Interviewer: The target is Giardia ribosomal protein L14: MSYHRFVEAGRLVYLGDGPDKGKLAVIVDILSTAAVLIDGPTTGVKRQVVSLRWAMLTDQVINISEKPTTEQLKKEIEASPAIDTFMNSVWGKKIQQQRLRAKATFEDMGKIAKLRRERKMAMKRIAMSIK

The starting antibody Fv is: VH: EVQLQQSGAELVKPGASVKLSCTASGFPYDDNYFHWVKQRPEQGLEWIGRINSGDGDTKYDPKFQGKATITADTSSNTAYLQLSSLTSEDTAVYYCARYADENYWGQGTTLTVSS VL: DIVLTQSQKFMSTSVGDRVSVTCKASQNINNFLAWYQQKPGQSPKALIYSASNRASGVPDRFTGSGSGTDFTLTISNVQSEDLAEYFCQQDYRYPLTFGGGTKLEIK

Modelled complex:
């Protein structure tokens, strides 16, 4: 029997939309059938209410205190392998690949800009020497 | 193919230190976790700790705090386990493992601490 | 620390039999339990993750069950190559911990 993912306190979620799109956070409280309170003190997500449409459930659940403060939650997340386990999953690997490709593209753009600048300076030197 | 190749067997004297290595190949990501596990016949498997080779973050079982130091060299894709102030209780096989969709384990390194 | 107890250190069985290895956690670990097989002279090999999911390449005769505190690895139609030690491991909280192991002997 497969384990089904429920919306519950302690569930690790990936934000598929909104201002923190692409980040992980933990459900702290269920506010309604459409909204949850999330917090991600180790992942750069401030405590906030989000639509359940934004929260993609992972297979990881963290044992958290009832209505923890952000400080308590940070300790509870750090005591859990949940983020480590998720980042080593197929889904987590795809996220890491996307981040690596984005970083490489940025670095490549920097290399291209540097090469273009070097070419420009070389052509300027040639033009000055002809004269 | 993913492989974890560990350093060879070690015979050391009590009180010394040793540094065991684990080199990964075939992994597509720099940002991976290396775990270290100790195995003794009568005490079974004991998790020592892990390192995230991407940012150097470590977690240890409190039992190994002060005994074990885990480091990594991203350029050589190698993780290290340093054990200090060796005693006969440190005689064991030490495994490195990487936590992924499937766990990958190295072949193990036998450490013998003998006077 | 979460203590995992495998009450049977040794078990003996015959080819074709059904055997169950048990693991009890000292607290609720949801389904965050893995099973490993270690054959003599070899590194551990993952069998089961998340209590009931078979790892890639693991035969159907290995099944995991349980949640919370009580977990079982069942080996149906035991084969001679199943001679090994079997360990449970939790990945619910640091430090990660293992059960004491169960050695399976084949007559």
């Amino acid at each position: 029997m497969s384990y089904h993912r429920f919306v519950e306190a302690g569930r690790l979620v990936y934000l598929g939309d909104g201002p923190d799109k692409g980040k992980l956070a933990v459900i702290v409280d269920i506010l309604s059938t459409a909204a949850v309170l999330i917090d991600g003190p180790t992942t750069g997500v401030k405590r906030q209410v989000v639509s359940l449409r934004w929260a993609m459930l992972t297979d990881q659940v963290i044992n958290i205190s009832e209505k923890p403060t952000t400080e308590q939650l940070k300790k509870e997340i750090e005591a859990s392998p949940a983020i480590d386990t998720f980042m080593n999953s197929v889904w987590g690997k795809k996220i890491q690949q996307q981040r690596l490709r984005a970083k490489a593209t940025f670095e490549d753009m920097g290399k291209i800009a540097k090469l273009r600048r070097e070419r420009k300076m070389a052509m300027k030197r040639i033009a000055m020497s002809i004269k | 193919e993913v492989q974890l190749q560990q350093s060879g067997a070690e015979l050391v004297k009590p009180g010394a230190s040793v540094k065991l290595s684990c080199t990964a190949s075939g992994f597509p990501y720099d940002d991976n976790y290396f775990h270290w596990v100790k195995q003794r016949p009568e005490q079974g498997l004991e998790w020592i700790g892990r390192i995230n080779s991407g940012d150097g973050d470590t977690k240890y079982d409190p039992k190994f705090q002060g005994k074990a130091t885990i480091t990594a060299d991203t350029s050589s894709n190698t993780a290290y386990l340093q054990l200090s102030s060796l005693t006969s209780e440190d005689t064991a096989v030490y495994y490195c493992a990487r936590y992924a969709d499937e766990n990958y384990w190295g072949q193990g390194t036998t450490l013998t601490v003998s006077s | 620390d979460i203590v995992l107890t495998q009450s049977q250190k040794f078990m003996s069985t015959s080819v074709g039999d059904r055997v169950s290895v048990t693991c009890k956690a000292s607290q609720n670990i949801n389904n965050f339990l893995a099973w490993y097989q270690q054959k003599p002279g070899q590194s551990p090999k993952a069998l089961i993750y998340s209590a009931s999911n078979r790892a890639s390449g693991v035969p159907d005769r290995f099944t995991g069950s349980g949640s919370g505190t009580d977990f079982t690895l069942t080996i149906s139609n035991v084969q001679s190559e199943d001679l090994a030690e079997y360990f449970c491991q939790q990945d619910y909280r640091y430090p990660l911990t293992f059960g004491g192991g169960t050695k399976l002997e084949i007559k």

Where do they meet?

Designer: Mainly along the target's helical stretch from Glu76 to Leu100, with Tyr3 and the region around Val61 alongside. H: and L: mark the antibody's heavy and light chains, numbered sequentially; target residues have no prefix. All structures and outcomes are computed, with each replacement's effect inferred from how a predicted interface scores. Each mutant is compared with the template, the best design so far.

Interviewer: What does L:F32Y do?

Designer: L:Phe32, in CDR-L1, rests against Gln60 and Val61. The mutant is inferior by the score. Tyrosine hydrogen-bonds to the Val61 backbone, but H:Lys59 loses its bond to the Glu78 backbone. Accommodating the hydroxyl may cost more than it returns.

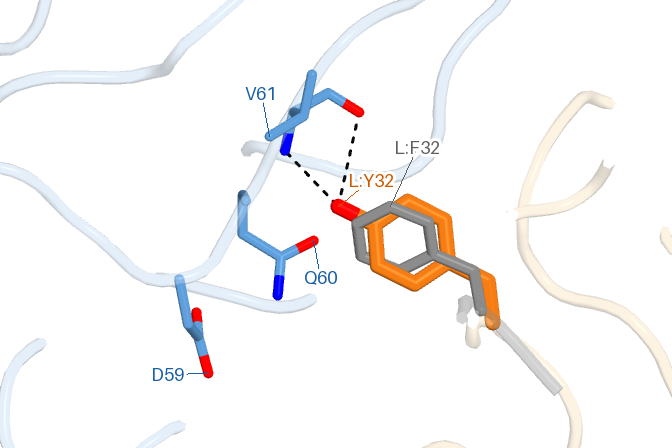
L:F32Y near Asp59, Gln60 and Val61, with the old side chain gray, the new one orange and target residues blue. In every panel, a dashed line is a polar contact in that particular model; the description keeps to bonds found in a majority of the models.

Interviewer: And H:P28I, H:T58A, H:A100G and L:R93S together?

Designer: The first two positions have no steady contact, H:Ala100 grazes Asn88, and L:Arg93 brushes Asn63, Ala79 and Pro81. The score is essentially unchanged, so the template stays. The new residues engage just as little, which probably explains it.

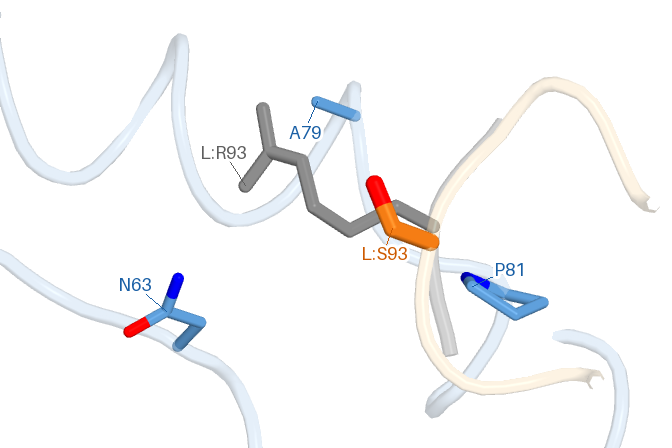
L:R93S with Asn63, Ala79 and Pro81.

Interviewer: What about L:Y92N?

Designer: L:Tyr92, in CDR-L3, packs against Asn63. This replacement is expected to enhance affinity and enters the template. Asparagine itself touches the target only lightly, but L:Asn30 and the L:Asn28 backbone now hydrogen-bond to Asn63. Removing the ring plausibly lets CDR-L1 reach that amide.

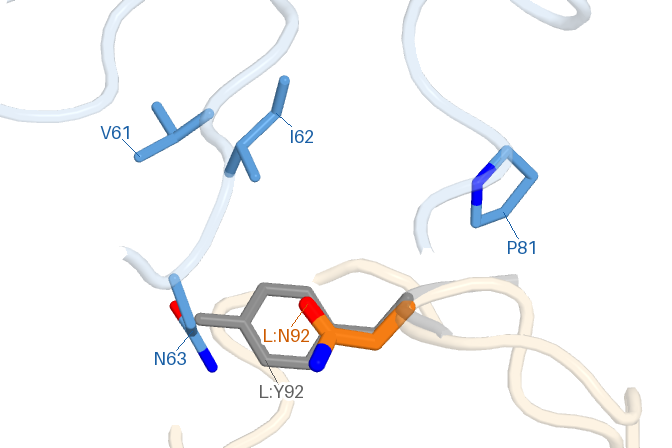
L:Y92N with Val61, Ile62, Asn63 and Pro81.

Interviewer: Suppose H:Y99F comes with L:S52D?

Designer: H:Tyr99, in CDR-H3, bonds to Asn88 through its backbone, and L:Ser52 skims Met1. The pair scores about level and is set aside. Phenylalanine only grazes Asn88 and aspartate grazes Ser2, while H:Ala100 settles against Asn88, perhaps offsetting the lost bond.

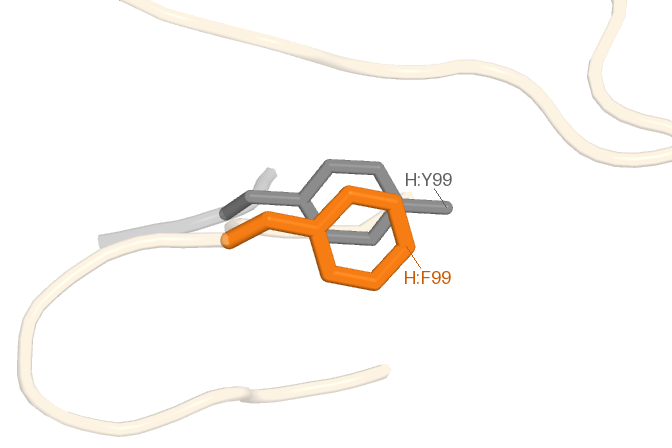
H:Y99F, with no target residue close enough to draw.

Interviewer: How does L:N30L fare?

Designer: L:Asn30 makes one of those hydrogen bonds to Asn63. The mutant is far inferior by the score. Leucine lies against Val61 and cannot hydrogen-bond through its side chain, apparently a poor exchange in this template.

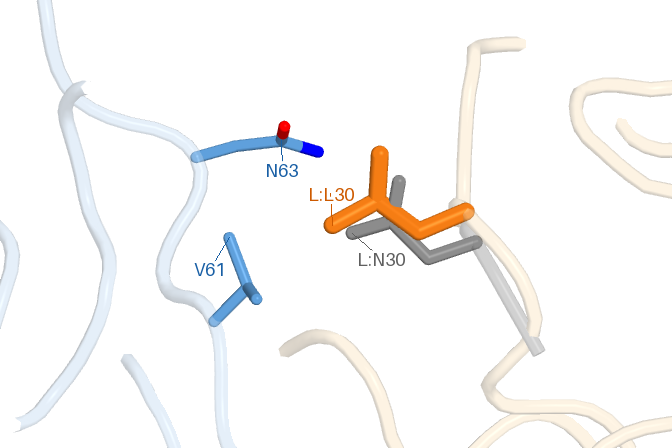
L:N30L with Val61 and Asn63.

Interviewer: And its neighbor, with L:N31R?

Designer: L:Asn31 leans on Tyr3. Predicted affinity hardly moves, so asparagine stays. Arginine keeps that contact and bonds to the Asp59 backbone, but ordering a long, flexible side chain may cancel the benefit.

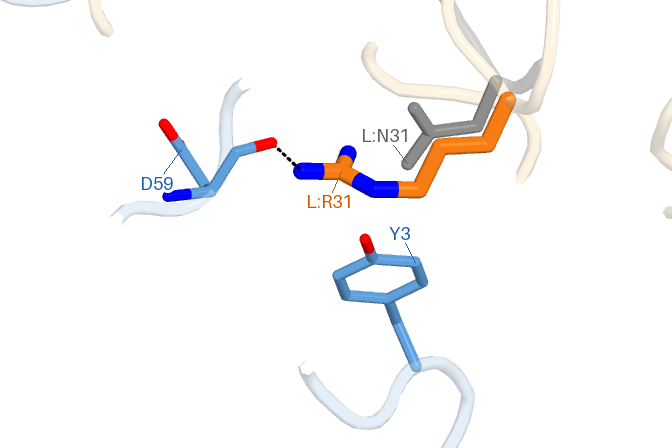
L:N31R with Tyr3 and Asp59.

Interviewer: What happens with H:D31E?

Designer: H:Asp31, in CDR-H1, just reaches Asn88. Glutamate is superior by the score and is carried forward. It keeps the charge and the same faint contact, while H:Ala100 now packs against Asn88. The longer side chain may let the loops settle differently, though the contacts explain little.

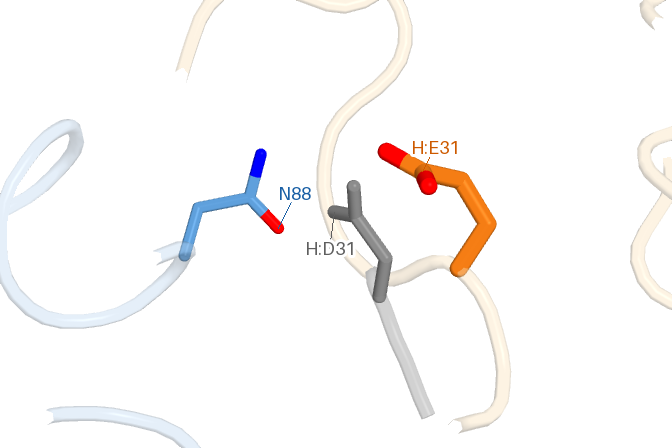
H:D31E near Asn88, with the old binder laid onto the new pose.

Interviewer: What if H:Y99F is paired with L:D91L?

Designer: H:Tyr99 now only brushes Asn88, and L:Asp91 lightly touches Pro81 and Thr85. The pair is expected to enhance affinity, and both join the template. Phenylalanine grazes Asn88, leucine grazes Pro81, and L:Arg93 gains a salt bridge to Glu76. Removing a charge near this acidic helix could help, but neither replacement is isolated.

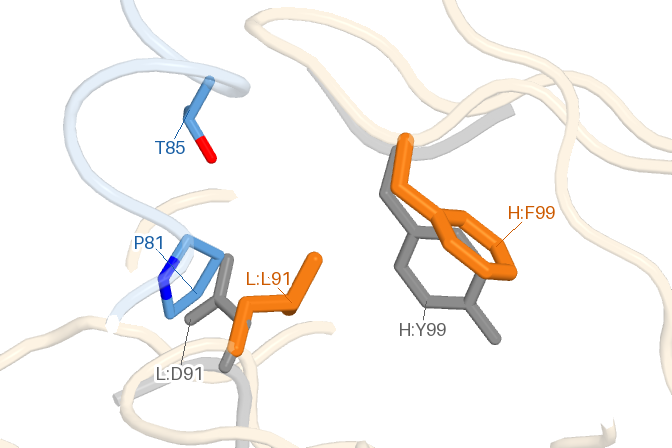
H:Y99F and L:D91L with Pro81 and Thr85.

Interviewer: Take H:Y29F, H:N32Q, H:A100S and L:N30L together.

Designer: Beforehand, H:Tyr29 grazes Gln97, H:Asn32 bonds to Gln96, H:Ala100 packs against Asn88, and L:Asn30 bonds to Asn63. The combination is superior by the score and becomes the template.

H:Ser100 hydrogen-bonds to the Asn88 backbone and packs against Asn88 and Ser89. H:Phe29 skims Gln96 and Leu100, and H:Gln32 skims Asn88. The backbones of H:Glu31 and H:Tyr33 gain bonds to Gln96 and Asn88 respectively, and H:Glu102 meets Val90. L:Leu30 again lies against Val61, and both bonds to Asn63 disappear. The heavy chain's gains may outweigh a loss that was costly alone, but no single replacement can take the credit.

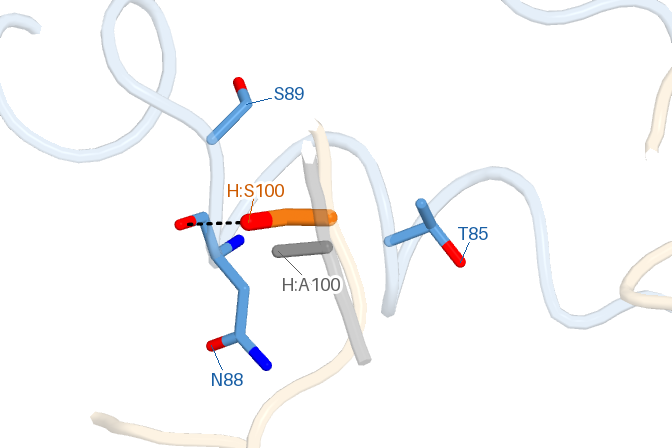
H:A100S with Thr85, Asn88 and Ser89.

Interviewer: How about H:P28I with H:S100T?

Designer: H:Pro28 brushes Leu100, while H:Ser100 sits against Asn88 and Ser89. This mutant is expected to reduce affinity sharply. Isoleucine still only brushes Leu100. Threonine keeps the Asn88 bond but loses Ser89, and L:Tyr94 stops packing against Asp84. Threonine's extra methyl may crowd the site, although H:P28I, seen earlier in a neutral combination, could also contribute.

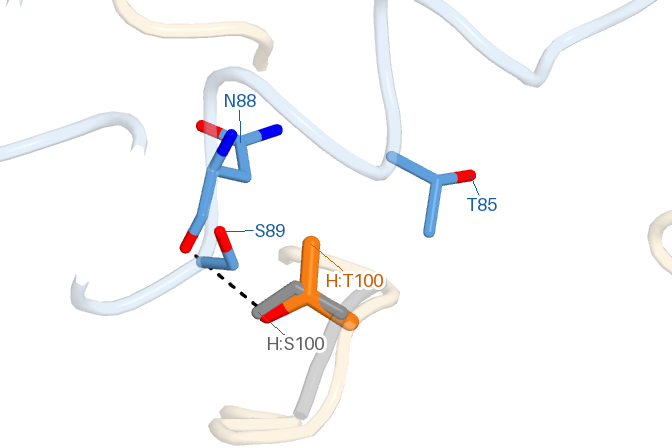
H:S100T with Thr85, Asn88 and Ser89.

Interviewer: And H:F99V with L:N92Y?

Designer: H:Phe99 lightly touches Thr85 and Asn88, and L:Asn92 skims Ser80 and Pro81. By the score, the pair is inferior. Valine keeps the faint contacts and tyrosine returns to Asn63. Despite a new salt bridge from H:Glu31 to Arg99, packing is lost between H:Ser100 and Ser89 and between L:Tyr94 and Asp84. That fits the earlier preference for L:Asn92, though valine may share the blame.

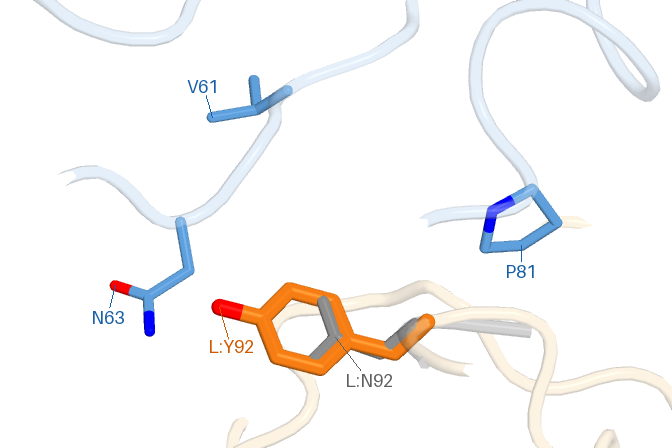
L:N92Y with Val61, Asn63 and Pro81.

Interviewer: What does H:D30E change?

Designer: H:Asp30 packs against Gln96 and Leu100, and its backbone bonds to Gln96. The result is roughly a tie, so aspartate remains. Glutamate keeps only the Leu100 contact, suggesting some tolerance at this edge.

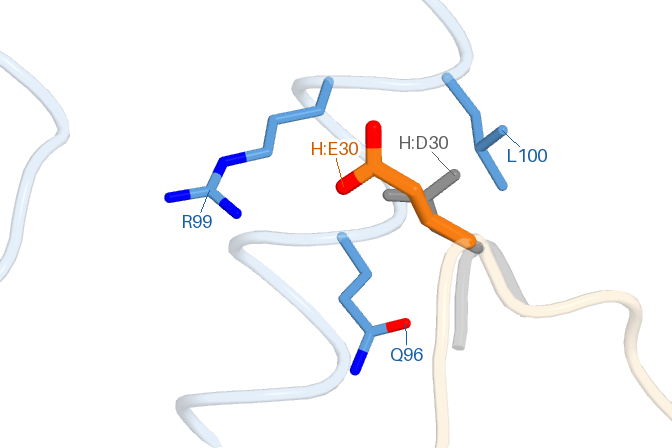
H:D30E with Gln96, Arg99 and Leu100.

Interviewer: What about H:F99R?

Designer: H:Phe99 makes only light contact with Thr85 and Asn88. Arginine is far inferior by the score. It presses against Asn88 and the pose shifts. H:Tyr33 gains a bond to Asp84 but loses its Met87 contact and its backbone bond to Asn88, while H:Glu31 releases Gln96. The aromatic ring may support the loops in a way that a flexible, charged chain cannot.

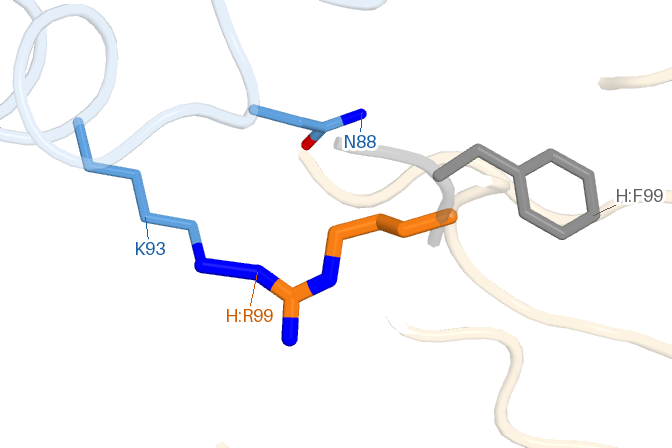
H:F99R with Asn88 and Lys93.

Interviewer: And H:D101Y?

Designer: H:Asp101, in CDR-H3, rests on Ser89 and hydrogen-bonds to the Val90 backbone. A large reduction in affinity is expected. Tyrosine bonds to Asp59 and Gln60 and packs against Asp59, Thr85, Asn88 and Ser89. However, the Val90 bond goes, along with the same H:Glu31 and H:Tyr33 contacts lost with H:F99R. A small carboxylate probably suits that backbone, whereas the ring displaces its neighbors.

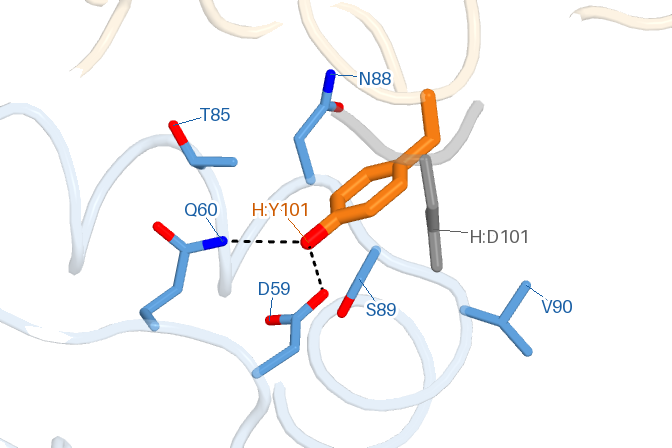
H:D101Y with Asp59, Gln60, Thr85, Asn88, Ser89 and Val90.

Interviewer: Which design comes out best overall?

Designer: The one carrying H:Y29F, H:D31E, H:N32Q, H:Y99F, H:A100S, L:N30L, L:D91L and L:Y92N. It is far superior to the start by the score, with a confidently predicted interface: VH: EVQLQQSGAELVKPGASVKLSCTASGFPFDEQYFHWVKQRPEQGLEWIGRINSGDGDTKYDPKFQGKATITADTSSNTAYLQLSSLTSEDTAVYYCARFSDENYWGQGTTLTVSS VL: DIVLTQSQKFMSTSVGDRVSVTCKASQNILNFLAWYQQKPGQSPKALIYSASNRASGVPDRFTGSGSGTDFTLTISNVQSEDLAEYFCQQLNRYPLTFGGGTKLEIK

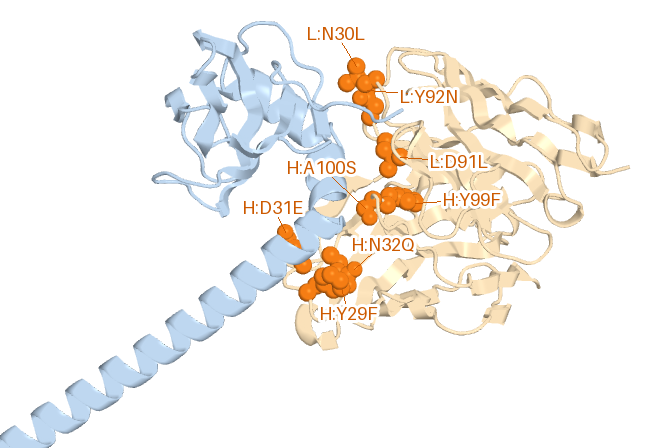
The final complex, with the target pale blue, the binder pale orange and side chains that differ from the start as orange spheres.

Interviewer: So what does this target want from a binder?

Designer: The predictions favor a polar grip on the helical stretch. Asp84 takes a salt bridge from H:Arg50 and a hydrogen bond from L:Tyr94, while Asn88 bonds with H:Tyr33, H:Arg98 and H:Ser100. Complementary charges flank this center, L:Arg93 facing Glu76 and H:Glu102 facing Lys93, and the CDR-H1 backbone holds Gln96. Nonpolar side chains cover Val61 and Pro81, notably L:Phe32 and L:Leu96.

They also favor small polar residues at H:100, H:101 and L:92, and an aromatic ring at H:99. They disfavor arginine at H:99, tyrosine at H:101 or L:32, possibly branching at H:100, and giving up the Asn63 bonds without gains elsewhere. An added contact is predicted to be worth little if it dislodges those already in place.